# Reading an acidic, loop-rich surface: a nanobody on a Greek key domain

The patch of target covered here is built mostly from loops, with a short helix turn and strand edges beside them. It offers a glycine-proline corner, several acidic side chains, and a stretch of small residues whose exposed backbone can take part in hydrogen bonds. The target is a beta/gamma crystallin 'Greek key' domain-containing protein from Roseobacteraceae, and the binder is a nanobody, a single antibody domain that reaches its target mainly through three loops, CDR1 to CDR3.

The structures and the verdicts below are all computed; no affinity has been measured.

Target sequence: MAKLLIFAGIGYGSPVKELRSNDPGLTANGDDFTFASAIAVSGNWELFSEVHYGGDRADLRYDGGPDTDGTYKDPVDFESSAPFHVRSVRFSE

Starting binder sequence: QVQLVESGGGSVQAGGSLRLSCAASGSFVIIGGVGWYRQAPGKQRELVAAINRNGIMHYADFVKGRFTISRDNAKNTVYLQMNSLKPEDTAVYYCKANAKSSGDSNPPGYYWGQGTQVTVSS

This is the structural model for those sequences.
């Protein structure tokens, strides 16, 4: 079962958003935030800075991050385009 | 093997400034995010500032506008300009980067520098 946690604070600090499927439109209405840490509990995920999977992209994998366990503790652990203001997310196997 | 080499540390009086540099040596290229961390004796290592490849920056709350991170991708170097230094900024400063060998097919890894001491006297 696919599960991604994205956190606004470093070290998994609040607020947190749980994602379990594709979401083409994370809006500014409190669901739209710049993430600083993340846990890919299962599955592989693409995060996007624009709605409908547009703009900058970050890949988060269940076996990714510096410890290869799906944990991304702070902004240095992300790929080159992260962190950014997340507006859509896609599950990718 | 990648080596991240910090420089620019030293001793200054409170209110002074220092500029730290972090350069990848050899054939290595900083690919992704890069940041500065600090560790004072008896304390845990903490993030100071990070910058991604597109120039998006993150600063720890204690920085309060006193430090500026920047990167020069052509020189494979990241800088931390530290102004208005306080005695509590005394620590060993480390850089961490997502990097790989130039022209290498291997995926990027995460690497730490060996640190540079910053000492701020009252």
């Amino acid at each position: 079962m696919a599960k991604l946690l994205i956190f606004a604070g470093i070290g998994y600090g609040s607020p947190v958003k749980e994602l379990r499927s594709n979401d083409p439109g994370l809006t500014a209405n409190g669901d739209d935030f710049t993430f600083a840490s993340a846990i890919a509990v299962s599955g592989n995920w693409e995060l996007f800075s624009e709605v409908h999977y547009g703009g900058d992209r970050a890949d988060l994998r269940y076996d990714g991050g510096p410890d290869t366990d799906g944990t991304y503790k702070d902004p240095v652990d992300f790929e080159s385009s992260a962190p950014f203001h997340v507006r859509s997310v896609r599950f990718s196997e | 093997q990648v080596q991240l080499v910090e420089s620019g540390g030293g001793s200054v009086q409170a209110g002074g400034s220092l500029r730290l540099s972090c350069a990848a040596s050899g054939s290595f290229v900083i690919i992704g995010g890069v940041g500065w961390y600090r560790q004072a004796p008896g304390k845990q290592r903490e993030l100071v500032a990070a910058i991604n490849r597109n120039g998006i920056m993150h600063y720890a709350d204690f920085v309060k506008g006193r430090f500026t991170i920047s990167r020069d991708n052509a020189k494979n170097t990241v800088y931390l300009q530290m102004n208005s230094l306080k005695p509590e900024d005394t620590a060993v400063y480390y850089c961490k980067a997502n990097a790989k060998s130039s022209g290498d097919s291997n995926p990027p890894g995460y690497y730490w520098g060996q640190g540079t001491q910053v000492t701020v006297s009252s």

Residues are numbered sequentially along each chain, not by an antibody scheme.

In the starting model, binder Tyr110 in CDR3 lies against target Gly65, Pro66 and Asp77 and hydrogen-bonds to the backbone of Asp77. Lys96, also in CDR3, forms a salt bridge with Asp77 and rests on Val76. From the framework, Tyr37 hydrogen-bonds to Asp74 and contacts Asp74 and Val76. In CDR2, Asn52 hydrogen-bonds to the backbone of Ser81 and Ala82, while His58 sits on Pro75. Each trial changes two binder residues and is compared with the reference, the best design so far.

## CDR1 and the neighboring CDR2 residues

Trial 1 combines Ile31Val and Gly35Thr, both in CDR1. Ile31 makes slight contact with target Ser80, and Gly35 with Val76. The pair is predicted to weaken binding greatly, so the reference stays. The variant's model is too uncertain to show new contacts. Thr is bulkier than Gly, and crowding near Val76 is one possible cause.

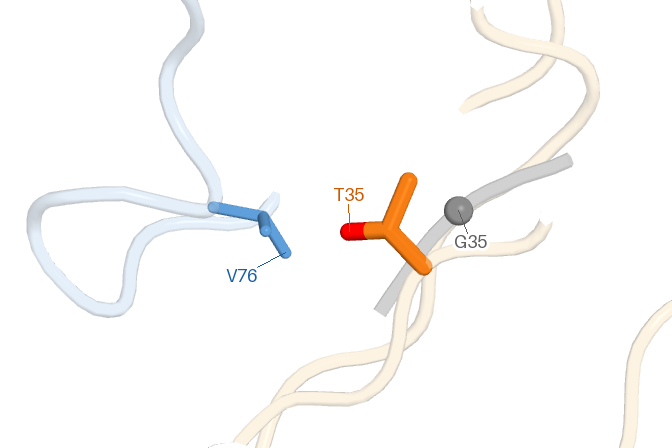
Gly35Thr in close-up, with the old side chain in gray, the new one in orange and target Val76 in blue. Here and below, any dashes link polar atoms that lie close in one sampled model; the text goes by what most predictions agree on, which may be fewer bonds.

Trial 2 pairs Gly32Gln in CDR1 with Ala50Tyr in CDR2. Gly32 lightly touches target Ser80; Ala50 does the same with Pro75 and Val76. Together the mutations are expected to hurt binding, and the reference is unchanged. No reliable placement emerges for either new side chain. Both are much larger than the originals, so lack of room may be the problem.

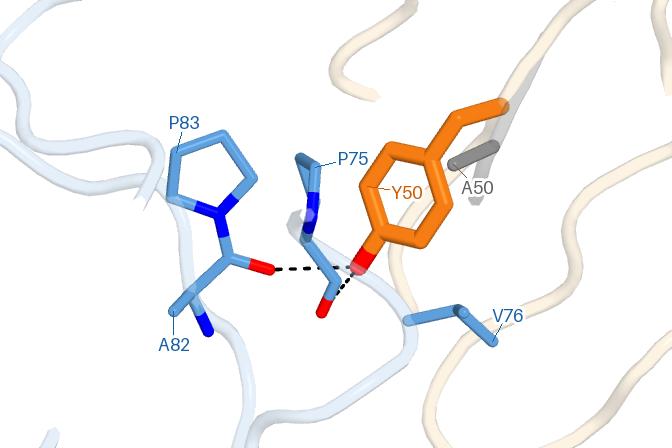
Ala50Tyr beside target residues Pro75, Val76, Ala82 and Pro83.

Trial 3 joins Phe28Gly in CDR1 to His58Asn in CDR2. Phe28 has no lasting contact with the target, whereas His58 rests on Pro75. The double change is predicted to diminish binding, and neither mutation is kept. Its new contacts cannot be read with confidence. Asn lacks the aromatic ring that His offers Pro75, but losing Phe28 could matter as well.

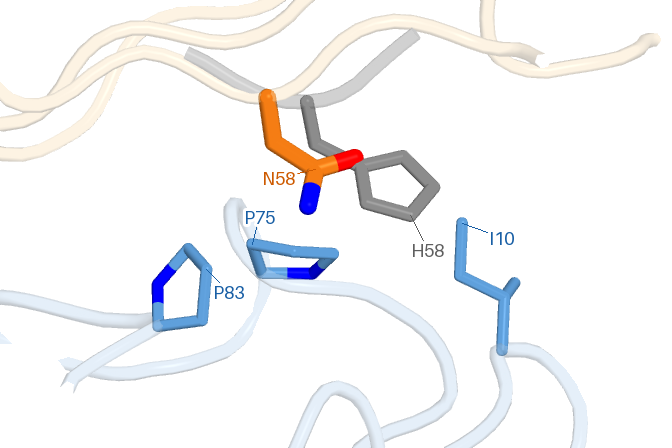
His58Asn beside target residues Ile10, Pro75 and Pro83.

Trial 4 brings in Gly35Phe and Asn52Trp. Gly35 only skims target Val76, while Asn52 in CDR2 hydrogen-bonds to the backbone of Ser81 and Ala82. Binding is predicted to weaken, so the reference holds. Here the model does show contacts, but the binder sits differently on the target: Phe35 meets Glu79, and Trp52 lies over Glu79, Ser80 and Ser81 with a hydrogen bond to the backbone of Glu79. Two large aromatic side chains probably cannot fit the original arrangement.

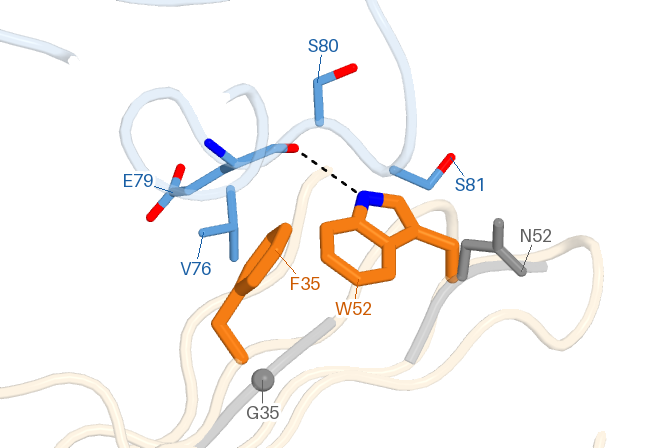
Asn52Trp and Gly35Phe, with the old binder laid onto the new pose and target Val76, Glu79, Ser80 and Ser81 drawn.

## The proline step and the acidic helix turn

Trial 5 is His58Phe + Tyr110Arg. His58 sits on target Pro75; Tyr110 covers Gly65, Pro66 and Asp77 and hydrogen-bonds to the backbone of Asp77. This combination is expected to hurt, and the reference remains. The model gives no trustworthy new contacts. Arg could suit the charge of Asp77, but it has no aromatic ring to replace that of Tyr, which may cost more.

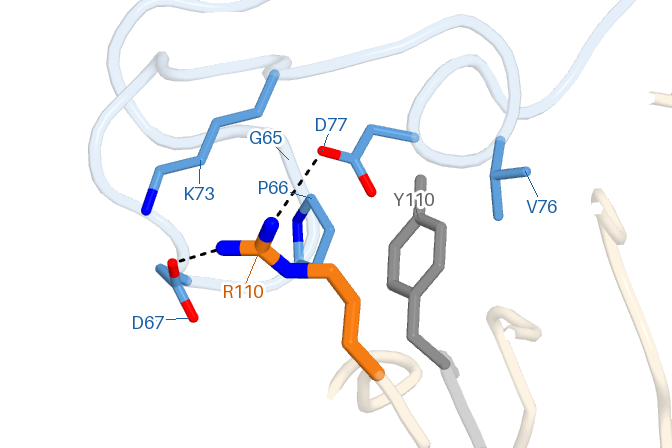
Tyr110Arg beside target residues Gly65, Pro66, Asp67, Lys73, Val76 and Asp77.

Trial 6 couples Val34Tyr in CDR1 with Lys96His in CDR3. Val34 has a marginal contact with target Val76. Lys96 lies on that same residue and forms a salt bridge with Asp77. A large loss of binding is predicted, leaving the reference in place. How the new residues sit is unclear. His is shorter than Lys and often uncharged, so a weakened salt bridge is a plausible contributor.

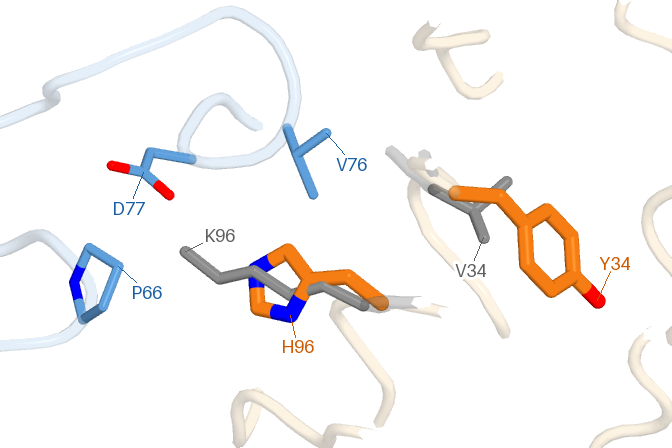
Lys96His and Val34Tyr, with the variant laid onto the earlier design's pose and target Pro66, Val76 and Asp77 drawn.

Trial 7 tests Arg53Phe in CDR2 with Tyr110Phe in CDR3. Arg53 scarcely meets target Ser80, while Tyr110 has its contacts with Gly65, Pro66 and Asp77 and its hydrogen bond to the Asp77 backbone. The pair is predicted to weaken binding severely, and neither mutation is carried forward. The modelled interface is not dependable. Phe keeps the ring but lacks the hydroxyl group, so it cannot make the side-chain hydrogen bond; the change at Arg53 may add to the loss.

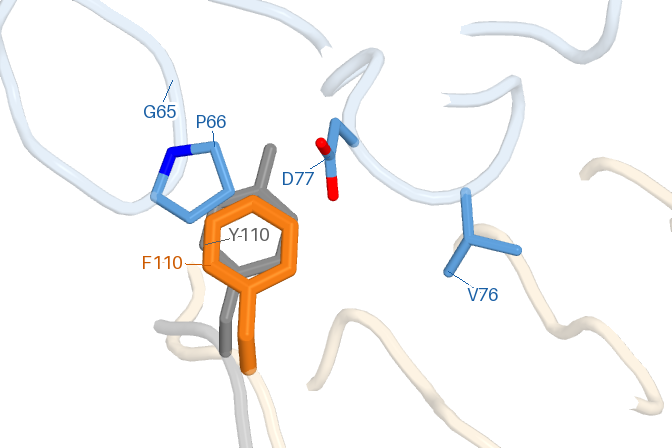
Tyr110Phe beside target residues Gly65, Pro66, Val76 and Asp77.

Trial 8 consists of Gly35Leu and Arg53Asp. The two original residues have only minor contacts, Gly35 with target Val76 and Arg53 with Ser80. Even so, the change is expected to hurt badly, and the reference stands. With no settled pose, the contacts do not explain why. Leu adds bulk, and Asp swaps a positive charge for a negative one near an acidic surface; either could be at fault.

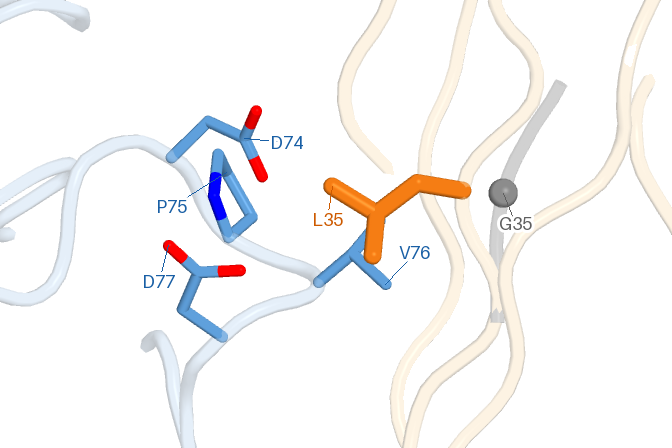
Gly35Leu, with the variant laid onto the earlier design's pose and target Asp74, Pro75, Val76 and Asp77 drawn.

## The small-residue loop and the CDR3 tip

Trial 9 carries Asn52Val and Lys96Trp. Asn52 hydrogen-bonds to the backbone of target Ser81 and Ala82; Lys96 contacts Val76 and pairs with Asp77. Binding is predicted to fall steeply, so both mutations are dropped. The model does not define a replacement interface. Val cannot hydrogen-bond through its side chain, and Trp has no charge to offer Asp77, so two polar links are probably lost at once.

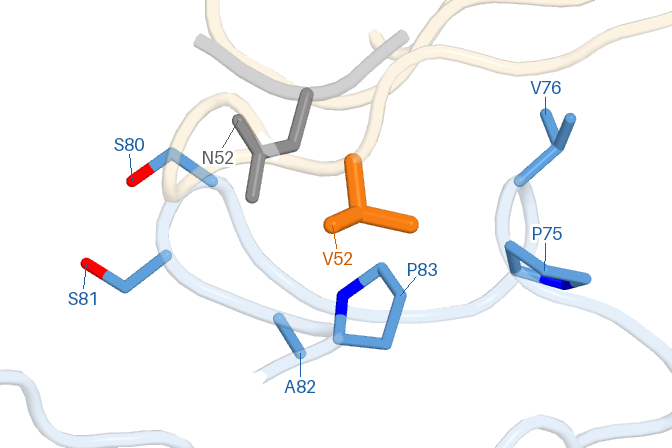
Asn52Val, with the variant laid onto the earlier design's pose and target Pro75, Val76, Ser80, Ser81, Ala82 and Pro83 drawn.

Trial 10 places Asn52Ser alongside Ala99Ile in CDR3. Asn52 has the same backbone hydrogen bonds to target Ser81 and Ala82, and Ala99 has no stable target contact. The pair is predicted to diminish binding, and the reference does not move. New contacts remain unresolved. Ser is polar but shorter than Asn, so it may not reach the loop as well, though Ala99Ile could also contribute.

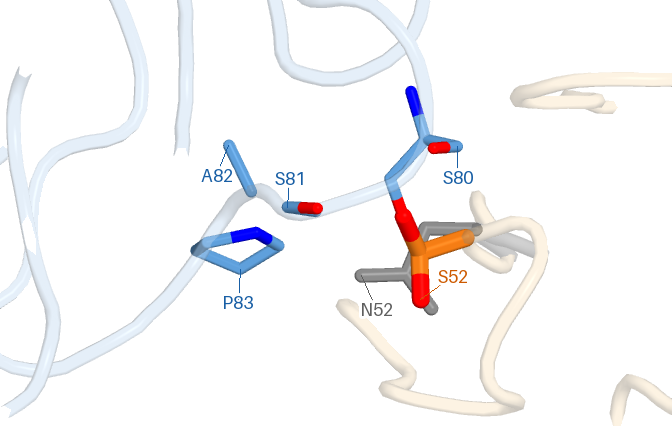
Asn52Ser beside target residues Ser80, Ser81, Ala82 and Pro83.

Trial 11 makes His58Asn again, this time with Lys100Arg in CDR3. His58 rests on target Pro75, and Lys100 has no steady partner. This pair is predicted to strengthen binding and becomes the new reference, so Asn58 and Arg100 are carried forward. Asn58 now hydrogen-bonds to the backbone of Ser81 and touches Ala82, while Arg100 forms a salt bridge with Glu79. Elsewhere, the backbone of Ile56 hydrogen-bonds to Ser81, Asn98 hydrogen-bonds to the backbone of Val76, and Pro108 meets Glu79; Tyr37 gives up its contact with Val76. The added polar and charged links likely help, but the trial cannot divide credit between the two mutations.

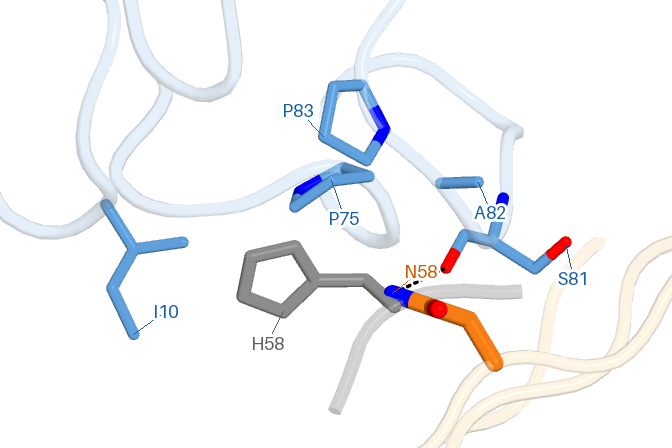
His58Asn beside target residues Ile10, Pro75, Ser81, Ala82 and Pro83.

Trial 12 applies Gly35Arg + Tyr110Asp to this new reference. Gly35 still grazes target Val76, and Tyr110 keeps its place over Gly65, Pro66 and Asp77, with the hydrogen bond to the Asp77 backbone. The result is predicted to be much weaker binding, and the reference is retained. No firm contacts can be assigned. Asp removes the aromatic surface and puts a negative charge near Asp77, where repulsion is likely; the bulk of Arg35 may also interfere.

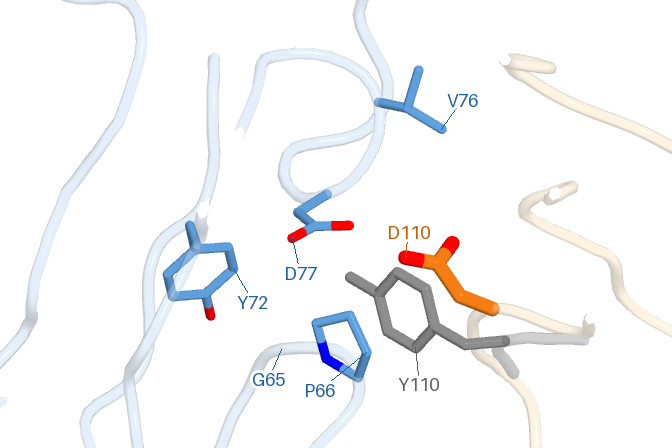
Tyr110Asp, with the variant laid onto the earlier design's pose and target Gly65, Pro66, Tyr72, Val76 and Asp77 drawn.

Trial 13 introduces Asn58Asp and Ser102Ile. Asn58 hydrogen-bonds to the backbone of target Ser81 and contacts Ala82; Ser102, in CDR3, has no steady contact. Together they are expected to hurt severely, so Asn58 and Ser102 remain. The variant's pose is unreliable. Asp is close to Asn in size but negatively charged, which may suit this acidic surface poorly, and the effect of Ile102 cannot be separated.

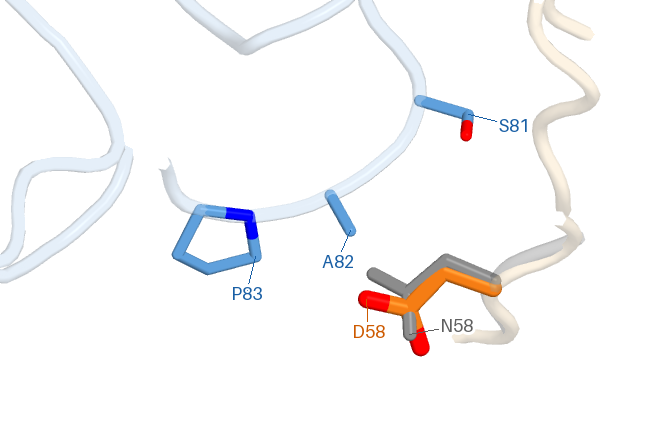
Asn58Asp, with the variant laid onto the earlier design's pose and target Ser81, Ala82 and Pro83 drawn.

## Between CDR2 and the target's glutamate

Trial 14 unites Ala50Tyr with Asn98Ser. In the current reference, Ala50 lies against target Ser81, while Asn98 hydrogen-bonds to the backbone of Val76 and contacts Glu79. The pair is predicted to weaken binding by a wide margin, and the reference persists. Tyr50 reaches Pro75 and Pro83, but Ser98 is left with only faint contacts to Val76, Phe78 and Glu79. The Ile56 backbone hydrogen bond to Ser81 and the contact between Asn58 and Ala82 also disappear. The larger Tyr may disturb the neighboring CDR2 contacts.

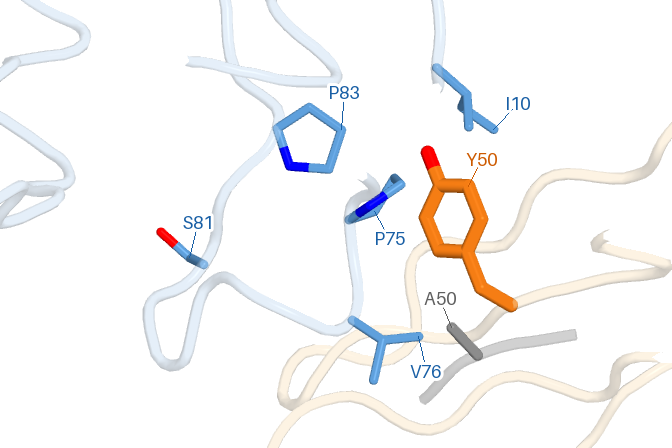
Ala50Tyr beside target residues Ile10, Pro75, Val76, Ser81 and Pro83.

Trial 15 alters two CDR3 neighbors of the glutamate, through Asn98His and Arg100Gln. Asn98 bonds to the Val76 backbone and touches Glu79, with which Arg100 forms a salt bridge. Binding is predicted to drop heavily, and both original residues stay. The new arrangement cannot be trusted in detail. Gln is uncharged, so it cannot maintain the salt bridge, a likely part of the loss; the share due to His98 is unknown.

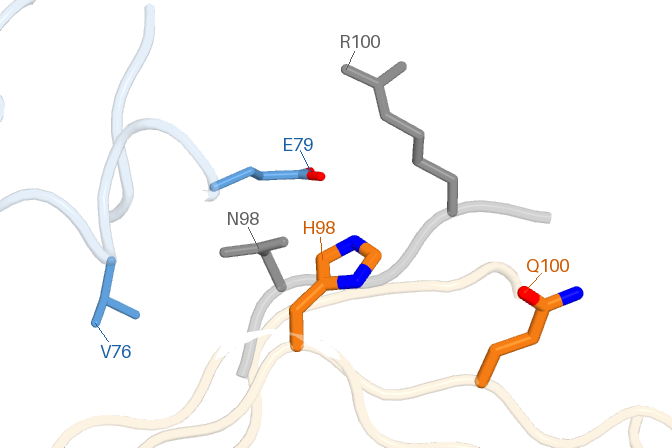
Asn98His and Arg100Gln beside target residues Val76 and Glu79.

## The glycine-proline corner and the end of CDR3

Trial 16 features Asn58Trp and Tyr110Glu. Asn58 hydrogen-bonds to the target's Ser81 backbone and meets Ala82, and Tyr110 covers Gly65, Pro66 and Asp77 while bonding to the Asp77 backbone. The pair is expected to hurt a great deal, leaving the reference as it was. No convincing set of contacts replaces the old ones. Glu brings negative charge toward Asp77 and lacks an aromatic ring, while Trp is far bulkier than Asn.

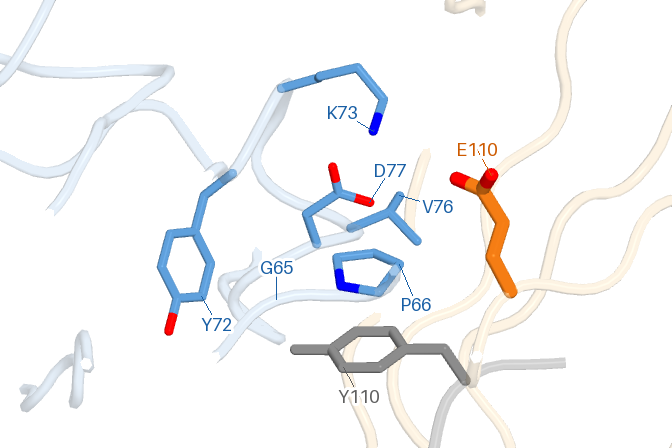
Tyr110Glu beside target residues Gly65, Pro66, Tyr72, Lys73, Val76 and Asp77.

Trial 17 sets Asn52Ser beside Tyr110Ile. Asn52 now rests on target Ser80, and Tyr110 has the same contacts and hydrogen bond at the corner. A severe loss of binding is predicted, and neither mutation is adopted. The model leaves the new contacts undecided. Ile is nonpolar but has neither a ring nor a hydroxyl group, which probably makes it a poor substitute for Tyr.

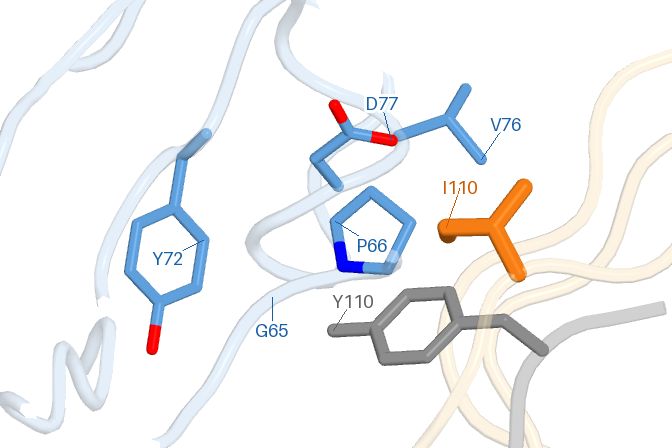
Tyr110Ile beside target residues Gly65, Pro66, Tyr72, Val76 and Asp77.

Trial 18 swaps in Pro108Ile and Tyr110Val. Pro108 lies on target Glu79, and Tyr110 again spans Gly65, Pro66 and Asp77 with its bond to the Asp77 backbone. The two mutations are predicted to diminish binding, and the reference survives. Ile108 has no steady contact, and Val110 retains only Pro66, although Asn58 gains contact with Ser81. Val is smaller than Tyr and cannot hydrogen-bond through its side chain, which fits the reduced contact at the corner.

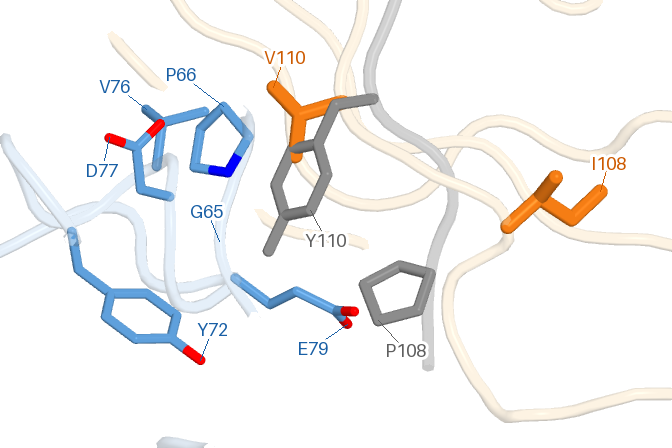
Tyr110Val and Pro108Ile beside target residues Gly65, Pro66, Tyr72, Val76, Asp77 and Glu79.

Trial 19 replaces two CDR3 residues, with Asn98Ala and Pro107Leu. Asn98 hydrogen-bonds to the backbone of target Val76 and contacts Glu79; Pro107 barely meets Arg61. The pair is predicted to boost binding, so Ala98 and Leu107 enter the reference. Ala98 keeps the Glu79 contact but loses the hydrogen bond, Leu107 lies against Arg61, and Arg100 adds a salt bridge with Asp59 to the one with Glu79. These gains may outweigh the lost bond, though the mutations were not tested separately.

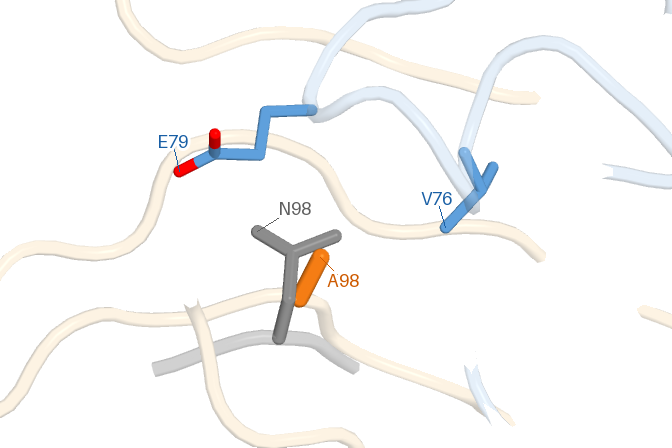
Asn98Ala beside target residues Val76 and Glu79.

This last reference is the best design overall. It carries His58Asn, Asn98Ala, Lys100Arg and Pro107Leu, and is predicted to bind far more strongly than the start.

Final binder sequence: QVQLVESGGGSVQAGGSLRLSCAASGSFVIIGGVGWYRQAPGKQRELVAAINRNGIMNYADFVKGRFTISRDNAKNTVYLQMNSLKPEDTAVYYCKAAARSSGDSNLPGYYWGQGTQVTVSS

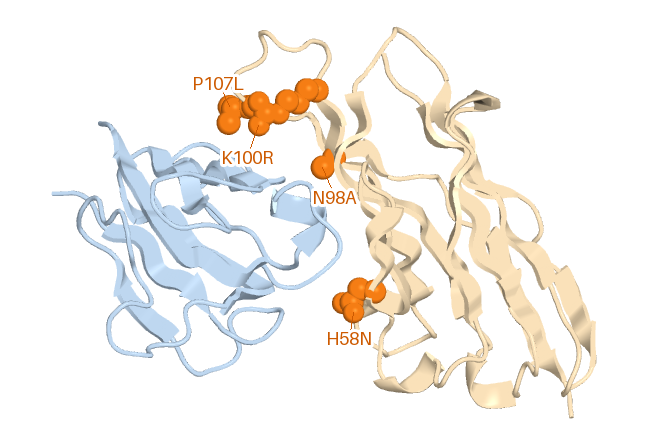
The whole final complex, with the target in pale blue, the binder in pale orange and the side chains that differ from the start as orange spheres.

## What this target wants from a binder

The predictions favor an aromatic side chain with a hydroxyl group at the glycine-proline corner. Tyr110 contacts Gly65, Pro66 and Asp77 and bonds to the Asp77 backbone; Arg, Phe, Asp, Glu, Ile and Val all fared worse there, though always alongside a second mutation.

They also favor positive charge facing the acidic residues. Lys96 pairs with Asp77, and His and Trp did worse in its place. Arg100 pairs with Asp59 and Glu79, and Gln did worse, again in combinations. Framework Tyr37, never varied, hydrogen-bonds to Asp74.

Around Ser80 to Ala82, compact polar residues look most suitable. Asn52 was better than the Trp, Val and Ser combinations. Asn58 appears in the best design, but His58Asn did worse with Phe28Gly and better with Lys100Arg, so its value may depend on its surroundings. Phe, Asp and Trp at 58 also came with losses.

Small residues seem the safer choice at Gly35 and Ala50, where every larger replacement tried accompanied a loss. At 98, Ala works in the best design beside Leu107, which contacts Arg61, so the hydrogen bond from Asn98 does not appear essential.

What to avoid, on these predictions, is negative charge near Asp77, bulk at Gly35 or Ala50, and the loss of a positive charge that already has an acidic partner. Because the mutations came in pairs, these are leads to test one at a time, not settled rules.